Designing a minibinder for bacterial ribosomal protein uL18

The surface this binder covers on uL18, a protein of the large ribosomal subunit, is rich in basic side chains, with a small nonpolar patch beside them. The binder has 94 residues, and its second helix supplies most of the starting contacts.

Target sequence: MNEIKHTISRRRARAAKTKARSLLSRTRPRLIVHRSNRHIYAQLVGGDGKILAVADSSKLKGSDPIEVSQQVGRAVAKLALEKKISEVVFDRKHYKYHGRVKAIAEGARAEGLRF

Starting binder: SEELRETLGNLKAWKAKFEADPQNEKHAENYFAWGEDLVDVLEELGKLGDDEKSRRVRSYAAEFQSSEQEELLDAIRNGPDFAEWVRLLIEIAQ

Here is the predicted structure of the unmutated complex.
């Protein structure tokens, strides 16, 4: 019984891996901005939906929210580049492109991420 | 609370920076960002209820957050609603 379940699980894992590779070849990773209460964070998500990196403002303290947001952008971009991801789609969701959202994008570009 | 005191202090500091250099986009945006943070702090502390001042504070925040950059900057620089929003925030926080 357990061996049959493991075999089926391995087959499903291989099929999911093949599908994920196909989706990845069609879409670039997404750099997604999230706002939660007083925090802003950026999440790098691969074409397969896997979370590849996260950086947030929760442990960054300072009187300059724009600078903090730029640092979040630089941090997530550094993590992306360590994974050899240099080009992404910027996903600001429903947020307007100004303030902290814009600052994240500017920070990520300054670190070398393209979008 | 210490967070309320810090947030209020930072709002006032960036208000002063903005007033000294209103064309500086970063100063205007930081001024607004601290206003947004103060709304969140007041909500968490239960200082924003269902009264008219609280409803107005929330309504202004939503309006400014949904504005495009040029409209937002104009509201900060010239708008009576933004000035009232900050005044109400400080009044409720004190």
């Amino acid at each position: 019984m357990n061996e049959i379940k493991h075999t089926i699980s391995r087959r499903r894992a291989r099929a999911a891996k093949t599908k994920a590779r196909s989706l990845l070849s069609r879409t670039r990773p997404r750099l997604i901005v999230h706002r939660s209460n007083r925090h802003i964070y950026a999440q790098l998500v691969g074409g397969d939906g896997k979370i590849l990196a996260v950086a947030d403002s929760s442990k960054l303290k300072g009187s300059d929210p724009i600078e903090v947001s730029q640092q979040v952008g630089r941090a997530v971009a550094k993590l992306a580049l360590e994974k050899k991801i240099s080009e992404v789609v910027f996903d600001r969701k429903h947020y307007k492109y100004h303030g902290r959202v814009k600052a994240i994008a500017e920070g990520a570009r300054a670190e070398g991420l393209r979008f | 609370s210490e967070e309320l005191r810090e947030t209020l202090g930072n709002l006032k500091a960036w208000k002063a920076k903005f007033e000294a250099d209103p064309q500086n986009e970063k100063h205007a945006e930081n001024y607004f960002a601290w206003g947004e943070d103060l709304v969140d702090v007041l909500e968490e502390l239960g200082k924003l209820g269902d009264d008219e001042k609280s409803r107005r504070v929330r309504s202004y925040a939503a309006e400014f957050q949904s504005s495009e950059q040029e409209e937002l900057l104009d509201a900060i620089r010239n708008g009576p609603d933004f000035a009232e929003w900050v005044r109400l925030l400080i009044e409720i926080a004190q």

At the outset, that helix lies against the target's Pro65 and Ile66 and offers acidic groups to its Arg35, Arg38, Arg100 and Lys102. A later stretch of the binder meets the target loop carrying Lys96 and His98. All structures and effects on binding here are computed, from a prediction model's judgment of the interface, and none is measured. Each mutant is compared with the reference, the best design so far.

1. What is the impact of K26Y + S66M on binding strength? Prediction: It falls sharply. In the reference, the binder's Lys26 in helix 2 forms a salt bridge with target Asp64 and rests on Ile66, while Ser66 in helix 3 only grazes target Lys96. Tyrosine lacks the positive charge for that bridge, a plausible cost, but the mutant has no reliable pose in which to check.

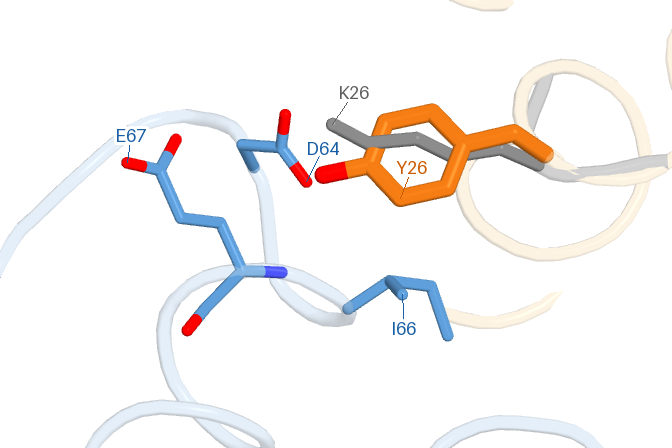
K26Y near target Asp64, Ile66 and Glu67, with the old side chain gray, the new one orange and target residues blue. Each close-up shows one of several predicted models, with close polar atoms joined by dashes; the text follows the consensus of the predictions, so the two can differ.

2. True or false: N30V + L72S would favor binding. Prediction: False; it strongly disfavors binding. The binder's Asn30 hydrogen-bonds to target Asp64 and the Ile66 backbone, which valine's side chain cannot do. Leu72 in helix 4 leans on target His98, where serine offers less surface. The model cannot place this mutant with confidence, and either loss could matter.

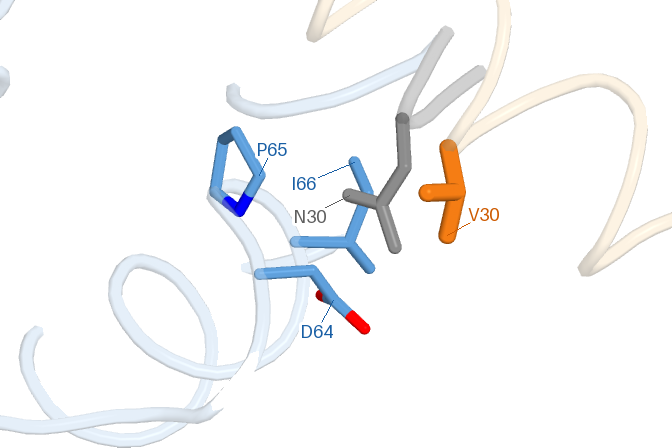
N30V beside target Asp64, Pro65 and Ile66.

3. How would Q65I + S67D + L72A change engagement with the target? Prediction: It weakens greatly. The binder's Gln65 brushes target His98, the backbone of loop residue Ser67 hydrogen-bonds to it, and Leu72 sits against it. Altering all three may disrupt the fit around this histidine, though no dependable pose emerges.

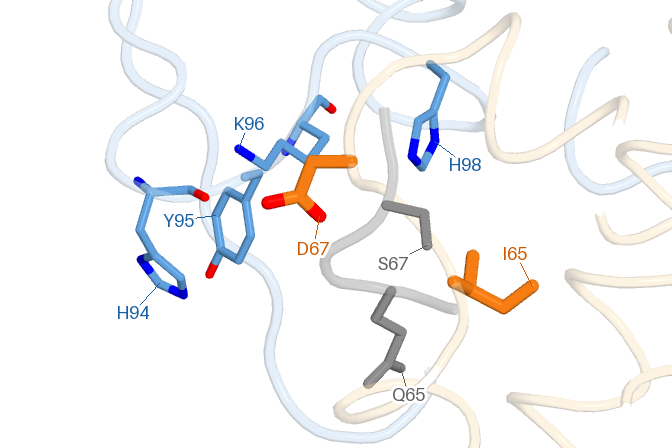
Q65I + S67D near target Lys96 and His98.

4. What does E29D + N30D + E68V do to binding strength? Prediction: It drops steeply, and the pose becomes uncertain. The binder's Glu29 reaches target Ile66 and Gly99, and aspartate is shorter. Asp30 would put a negative charge beside target Asp64, while Val68 cannot keep Glu68's salt bridge to target Lys96. Any of these could contribute.

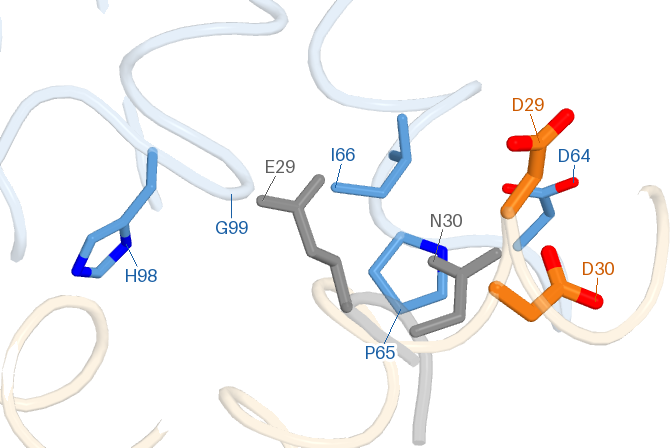
E29D + N30D near target Asp64, Ile66 and Gly99.

5. True or false: E3D + E44I + Q69I would favor binding. Prediction: False; it is far less favorable, with no settled pose. The binder's Glu3 in helix 1 and Glu44 in helix 2 both pair with target Arg38. Shortening one and removing the other's charge probably undermines that pairing. Gln69, which touches target His98, changes too.

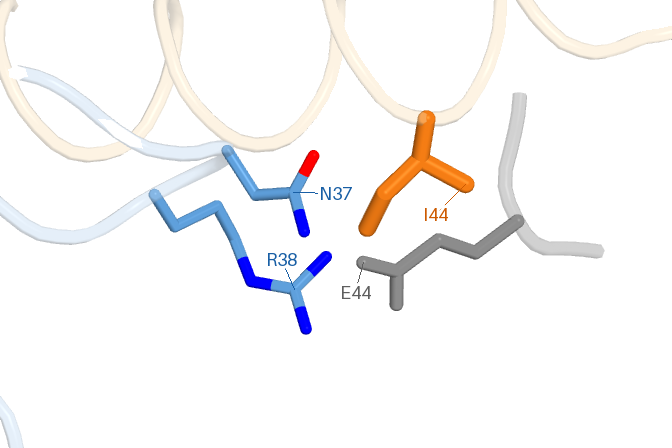
E44I near target Asn37 and Arg38.

6. How would E36I + E44D + Q69H affect engagement? Prediction: It becomes much weaker. Isoleucine cannot replace the binder's Glu36 in its salt bridges to target Arg35 and Arg100. Asp44 has less reach toward target Arg38, and His69 brings a ring next to target His98. Without a trustworthy pose, these remain possible causes.

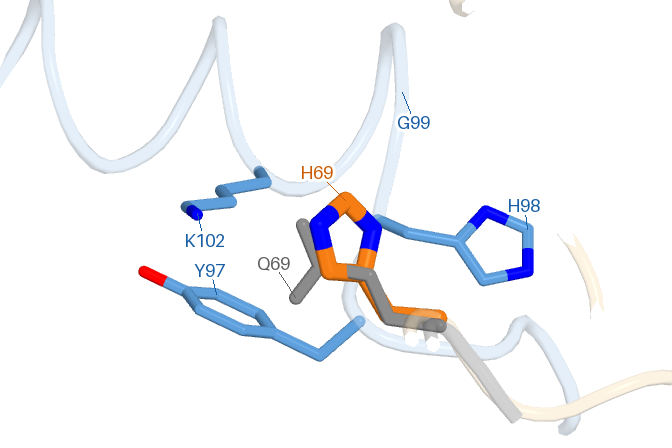
Q69H near target His98 and Lys102.

7. What is the impact of E6W + D40E + E68F on binding strength? Prediction: It decreases greatly. The binder's Glu6 has no lasting target contact, Asp40 lies against target Arg38, and Glu68 pairs with target Lys96. Phenylalanine's lack of charge is one candidate explanation, but the mutant's position is unresolved.

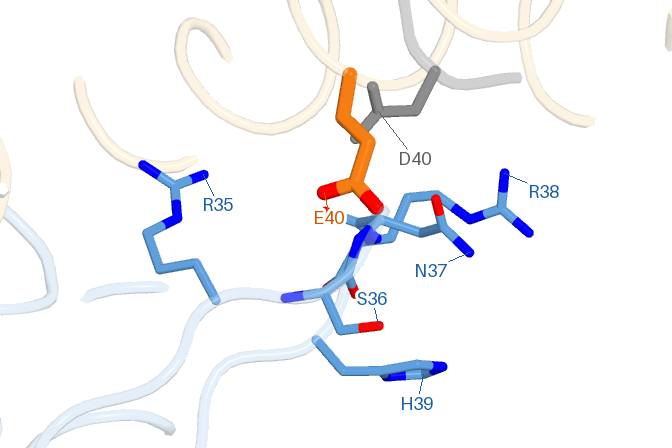
D40E near target Arg35, Asn37 and Arg38.

8. True or false: E44T + Q65E + E68D would favor binding. Prediction: False; binding is heavily disfavored and no convincing pose is found. Threonine removes the charge that binder Glu44 offers target Arg38, and Asp68 shortens the partner of target Lys96. An added acid at binder position 65, near that lysine, apparently does not compensate.

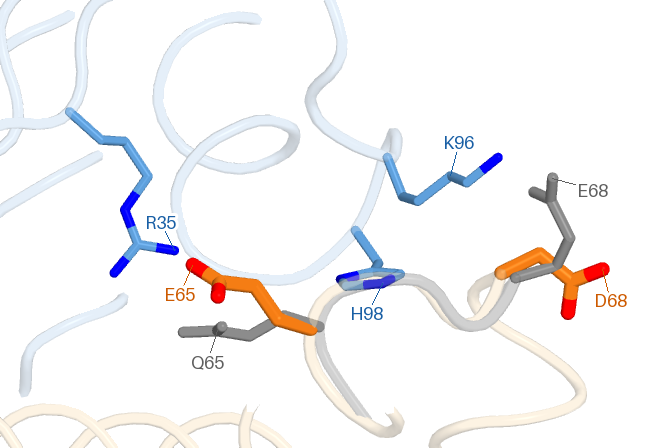
Q65E + E68D near target Arg35, Lys96 and His98.

9. How would D37Y + S66E change engagement? Prediction: It strengthens greatly. The binder's Asp37, in helix 2, touches target Arg38 and forms a salt bridge with Arg100. Tyr37 gives up the bridge but spreads across target Asn37, Arg38 and Pro65, suggesting that a broad ring suits this spot better than a small acid. Glu66 only skims target His94 and Lys96, although its share cannot be separated. Both changes enter the reference.

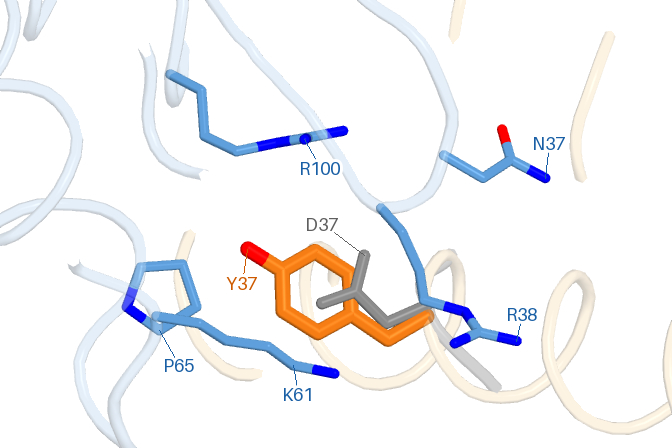
D37Y among target Asn37, Arg38, Pro65 and Arg100.

10. What does W34Y + Y37N do to binding strength? Prediction: It decreases. The binder's Tyr34 still lies on target Ser63 and Pro65 but loses Trp34's hydrogen bond to the Ser63 backbone. Binder Asn37 keeps touching target Arg38 and gains a hydrogen bond to Arg100, yet leaves target Asn37 and Pro65. This fits a preference for large rings here, without showing which change costs more.

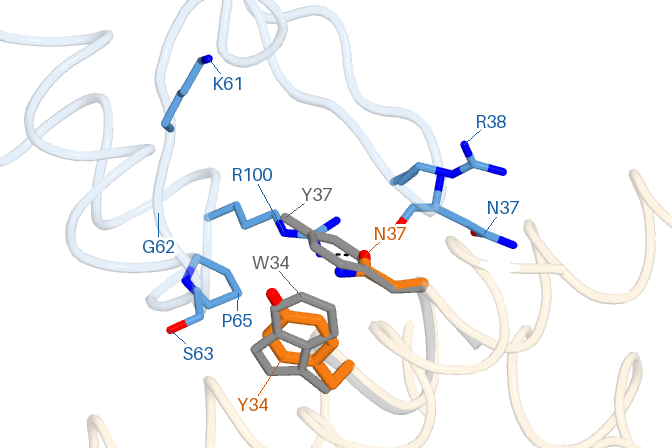
W34Y + Y37N near target Arg38, Ser63, Pro65 and Arg100.

11. True or false: D40A + E44F would favor binding. Prediction: False; it is much less favorable. In this reference, the binder's Asp40 and Glu44, a helical turn apart, both form salt bridges with target Arg38. Neither replacement carries a charge, which may explain why the model finds no secure placement.

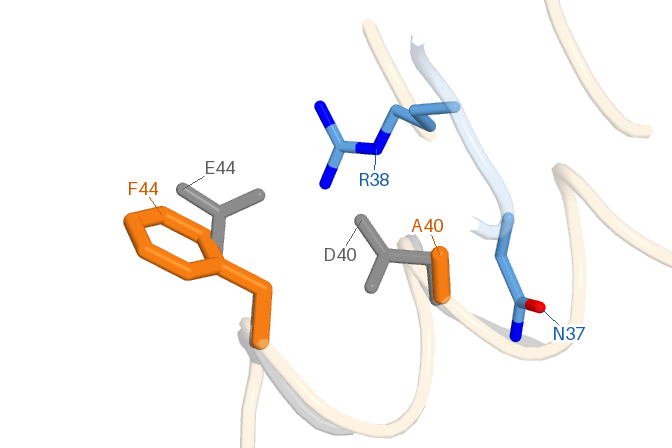
D40A + E44F near target Asn37 and Arg38.

12. How would E3Y + E66Y affect engagement? Prediction: It weakens severely, leaving the pose in doubt. Tyrosine cannot maintain binder Glu3's salt bridge to target Arg38. Glu66 makes only glancing contact, but losing both acids may lessen the overall attraction to this basic surface.

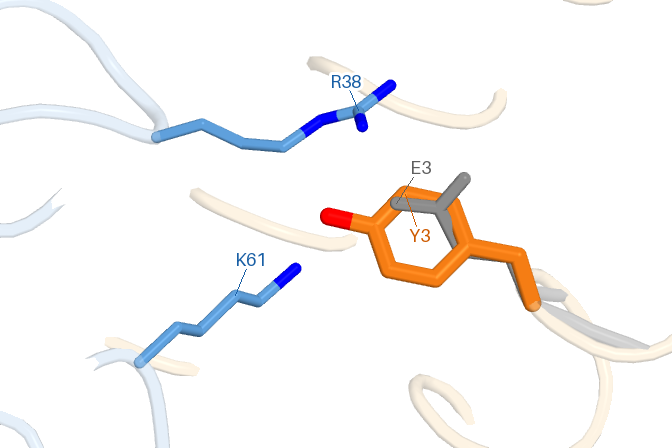
E3Y near target Arg38 and Lys61.

13. What is the impact of E36P + E44I on binding strength? Prediction: It falls a long way. The changes remove the binder's acidic partners for target Arg100 and Arg38 at these positions, and proline may also distort helix 2. No reliable pose is available to distinguish these effects.

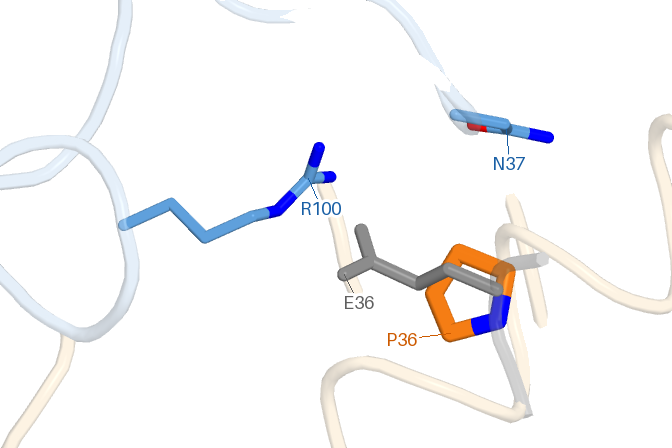
E36P near target Asn37 and Arg100.

14. True or false: K26R + E29Y + A83D would favor binding. Prediction: True. Like lysine, the binder's Arg26 pairs with target Asp64 and rests on Ile66, and it adds a salt bridge to Glu67 and a hydrogen bond to Gln70. Tyr29 loses glutamate's hydrogen bond to the target's Gly99 backbone but covers His98 as well as Ile66 and Gly99, plausibly a good seat for a ring. Position 83, in helix 5, has no stable contact before or after. Binder Gln65 also gains contacts with target Arg35 and His98. All three changes carry forward, with none individually credited.

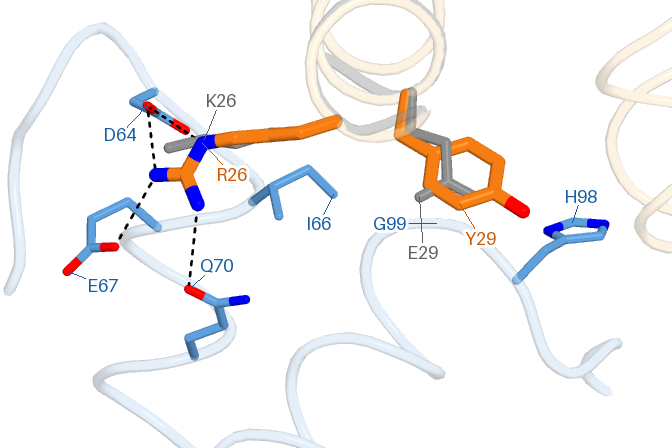
K26R + E29Y near target Asp64, Ile66, Glu67, Gln70 and His98.

15. How would E36D + A62L + E68D change engagement? Prediction: It weakens substantially. The binder's Asp36 hardly reaches target Arg100, losing Glu36's salt bridge, whereas Asp68 keeps the bridge to target Lys96. Leu62 in helix 3 grazes target Arg11, where alanine had no steady contact. Binder Arg26 loses some contact with target Glu67 and Gln70, and Gln65 leaves target Arg35. The shorter acid at 36 is one suspect.

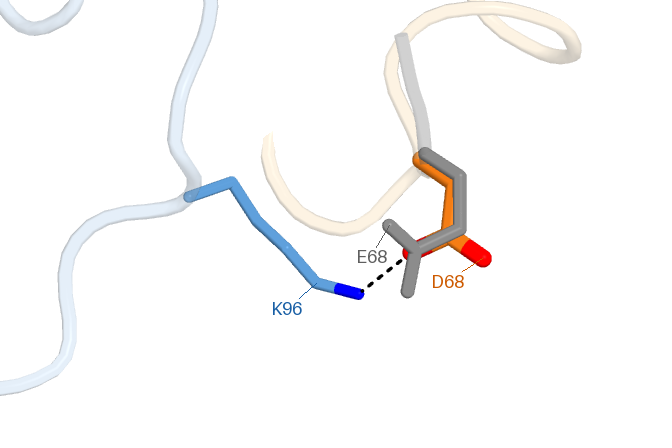
E68D beside target Lys96.

16. What does V41I + A62D do to binding strength? Prediction: It is essentially unaffected. The binder's Ile41 in helix 2 settles against target Arg38, which valine only brushes, and position 62 stays clear of the target. The extra nonpolar contact seems to add little, and the reference stands.

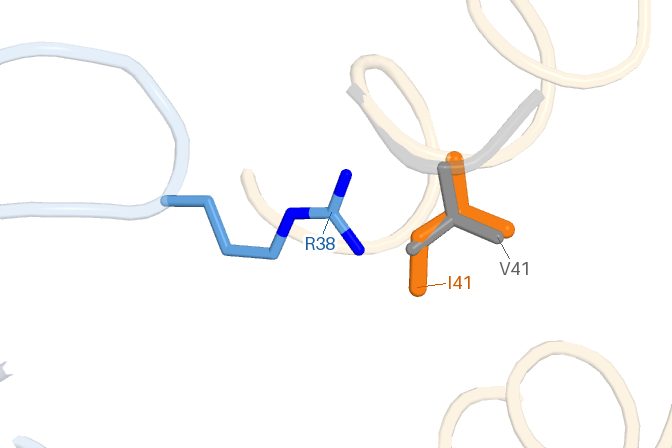
V41I beside target Arg38.

17. True or false: R26K + V41I would favor binding. Prediction: False; binding is about the same. The binder's Lys26 retains salt bridges to target Asp64 and Glu67 and contact with Ile66, though not the hydrogen bond to Gln70. Ile41 again meets target Arg38. Positive charge at 26 appears to matter more than which residue provides it. Neither change is kept.

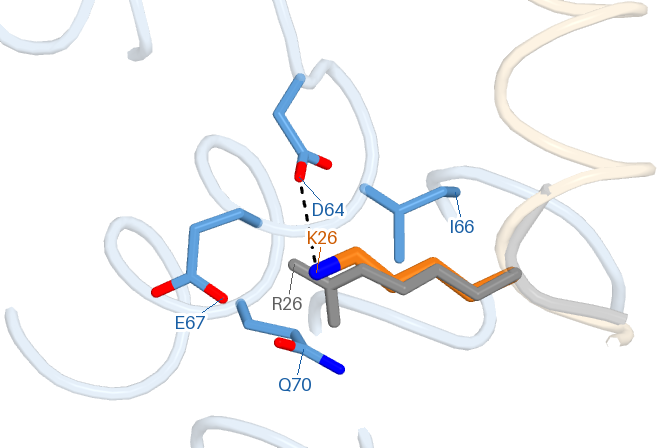
R26K near target Asp64, Ile66, Glu67 and Gln70.

18. How would E25K + E36D affect engagement? Prediction: It weakens greatly. Reversing the charge of binder Glu25 in helix 2 ends its salt bridge to target Lys102 and may introduce repulsion. Asp36 keeps the bridge to target Arg100 this time, so a broken bridge cannot explain both Asp36 mutants. Binder Gln65 also loses its contacts with target Arg35, Asn37 and His98.

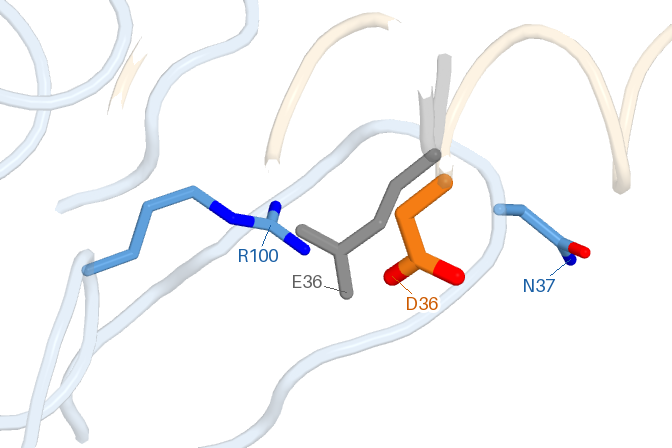
E36D near target Asn37 and Arg100.

19. What is the impact of Y29W + V39P + E66D on binding strength? Prediction: It drops sharply, with no credible pose. Tryptophan may crowd the site that binder Tyr29 occupies on target Ile66, His98 and Gly99. Val39 scarcely touches target Asn37, but proline could bend helix 2. In this reference, binder Glu66 touches target Thr7 and forms salt bridges with Arg11 and Arg14, which aspartate may struggle to reach.

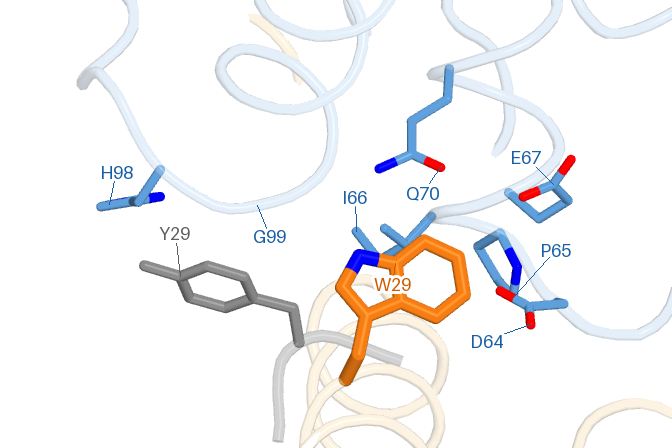
Y29W near target Ile66, His98 and Gly99.

The best design overall is mutant 14, which carries K26R + E29Y + D37Y + S66E + A83D. It has a confidently modelled interface and is predicted to bind far better than the starting binder.

Final binder: SEELRETLGNLKAWKAKFEADPQNERHAYNYFAWGEYLVDVLEELGKLGDDEKSRRVRSYAAEFQESEQEELLDAIRNGPDFDEWVRLLIEIAQ

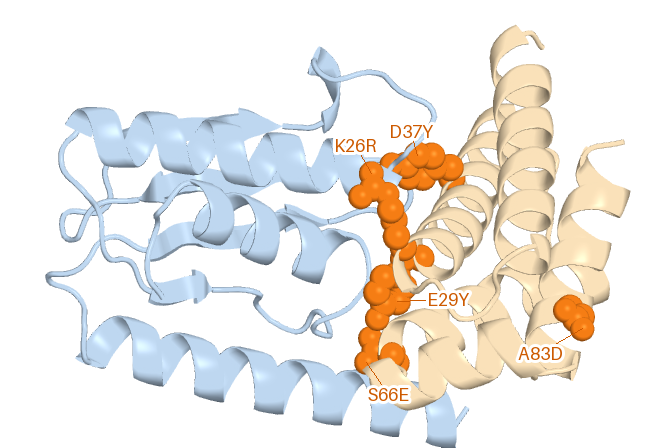
The whole final complex, with the target pale blue, the binder pale orange and side chains that differ from the start as orange spheres.

What does this target want from a binder? The predictions favor an aromatic-rich second helix flanked by matching charges. Binder Tyr29, Trp34 and Tyr37 cover the area around target Pro65 and Ile66, and Asn30 supplies hydrogen bonds between them. Position 26 suits arginine or lysine, facing target Asp64 and Glu67. The binder's Gln65, Ser67 backbone, Gln69 and Leu72 gather around target His98.

The favored designs also meet the target's basic residues with acids: binder Glu3, Asp40 and Glu44 for Arg38, Glu36 for Arg100, Glu25 for Lys102, Glu68 for Lys96, and Glu66 for Arg11 and Arg14. The predictions argue against removing, reversing or shortening these acids, replacing Asn30, shrinking Leu72 or the rings at 34 and 37, and putting proline in helix 2. Because every mutant combines changes, these preferences are inferences from groups of changes rather than tests of single positions.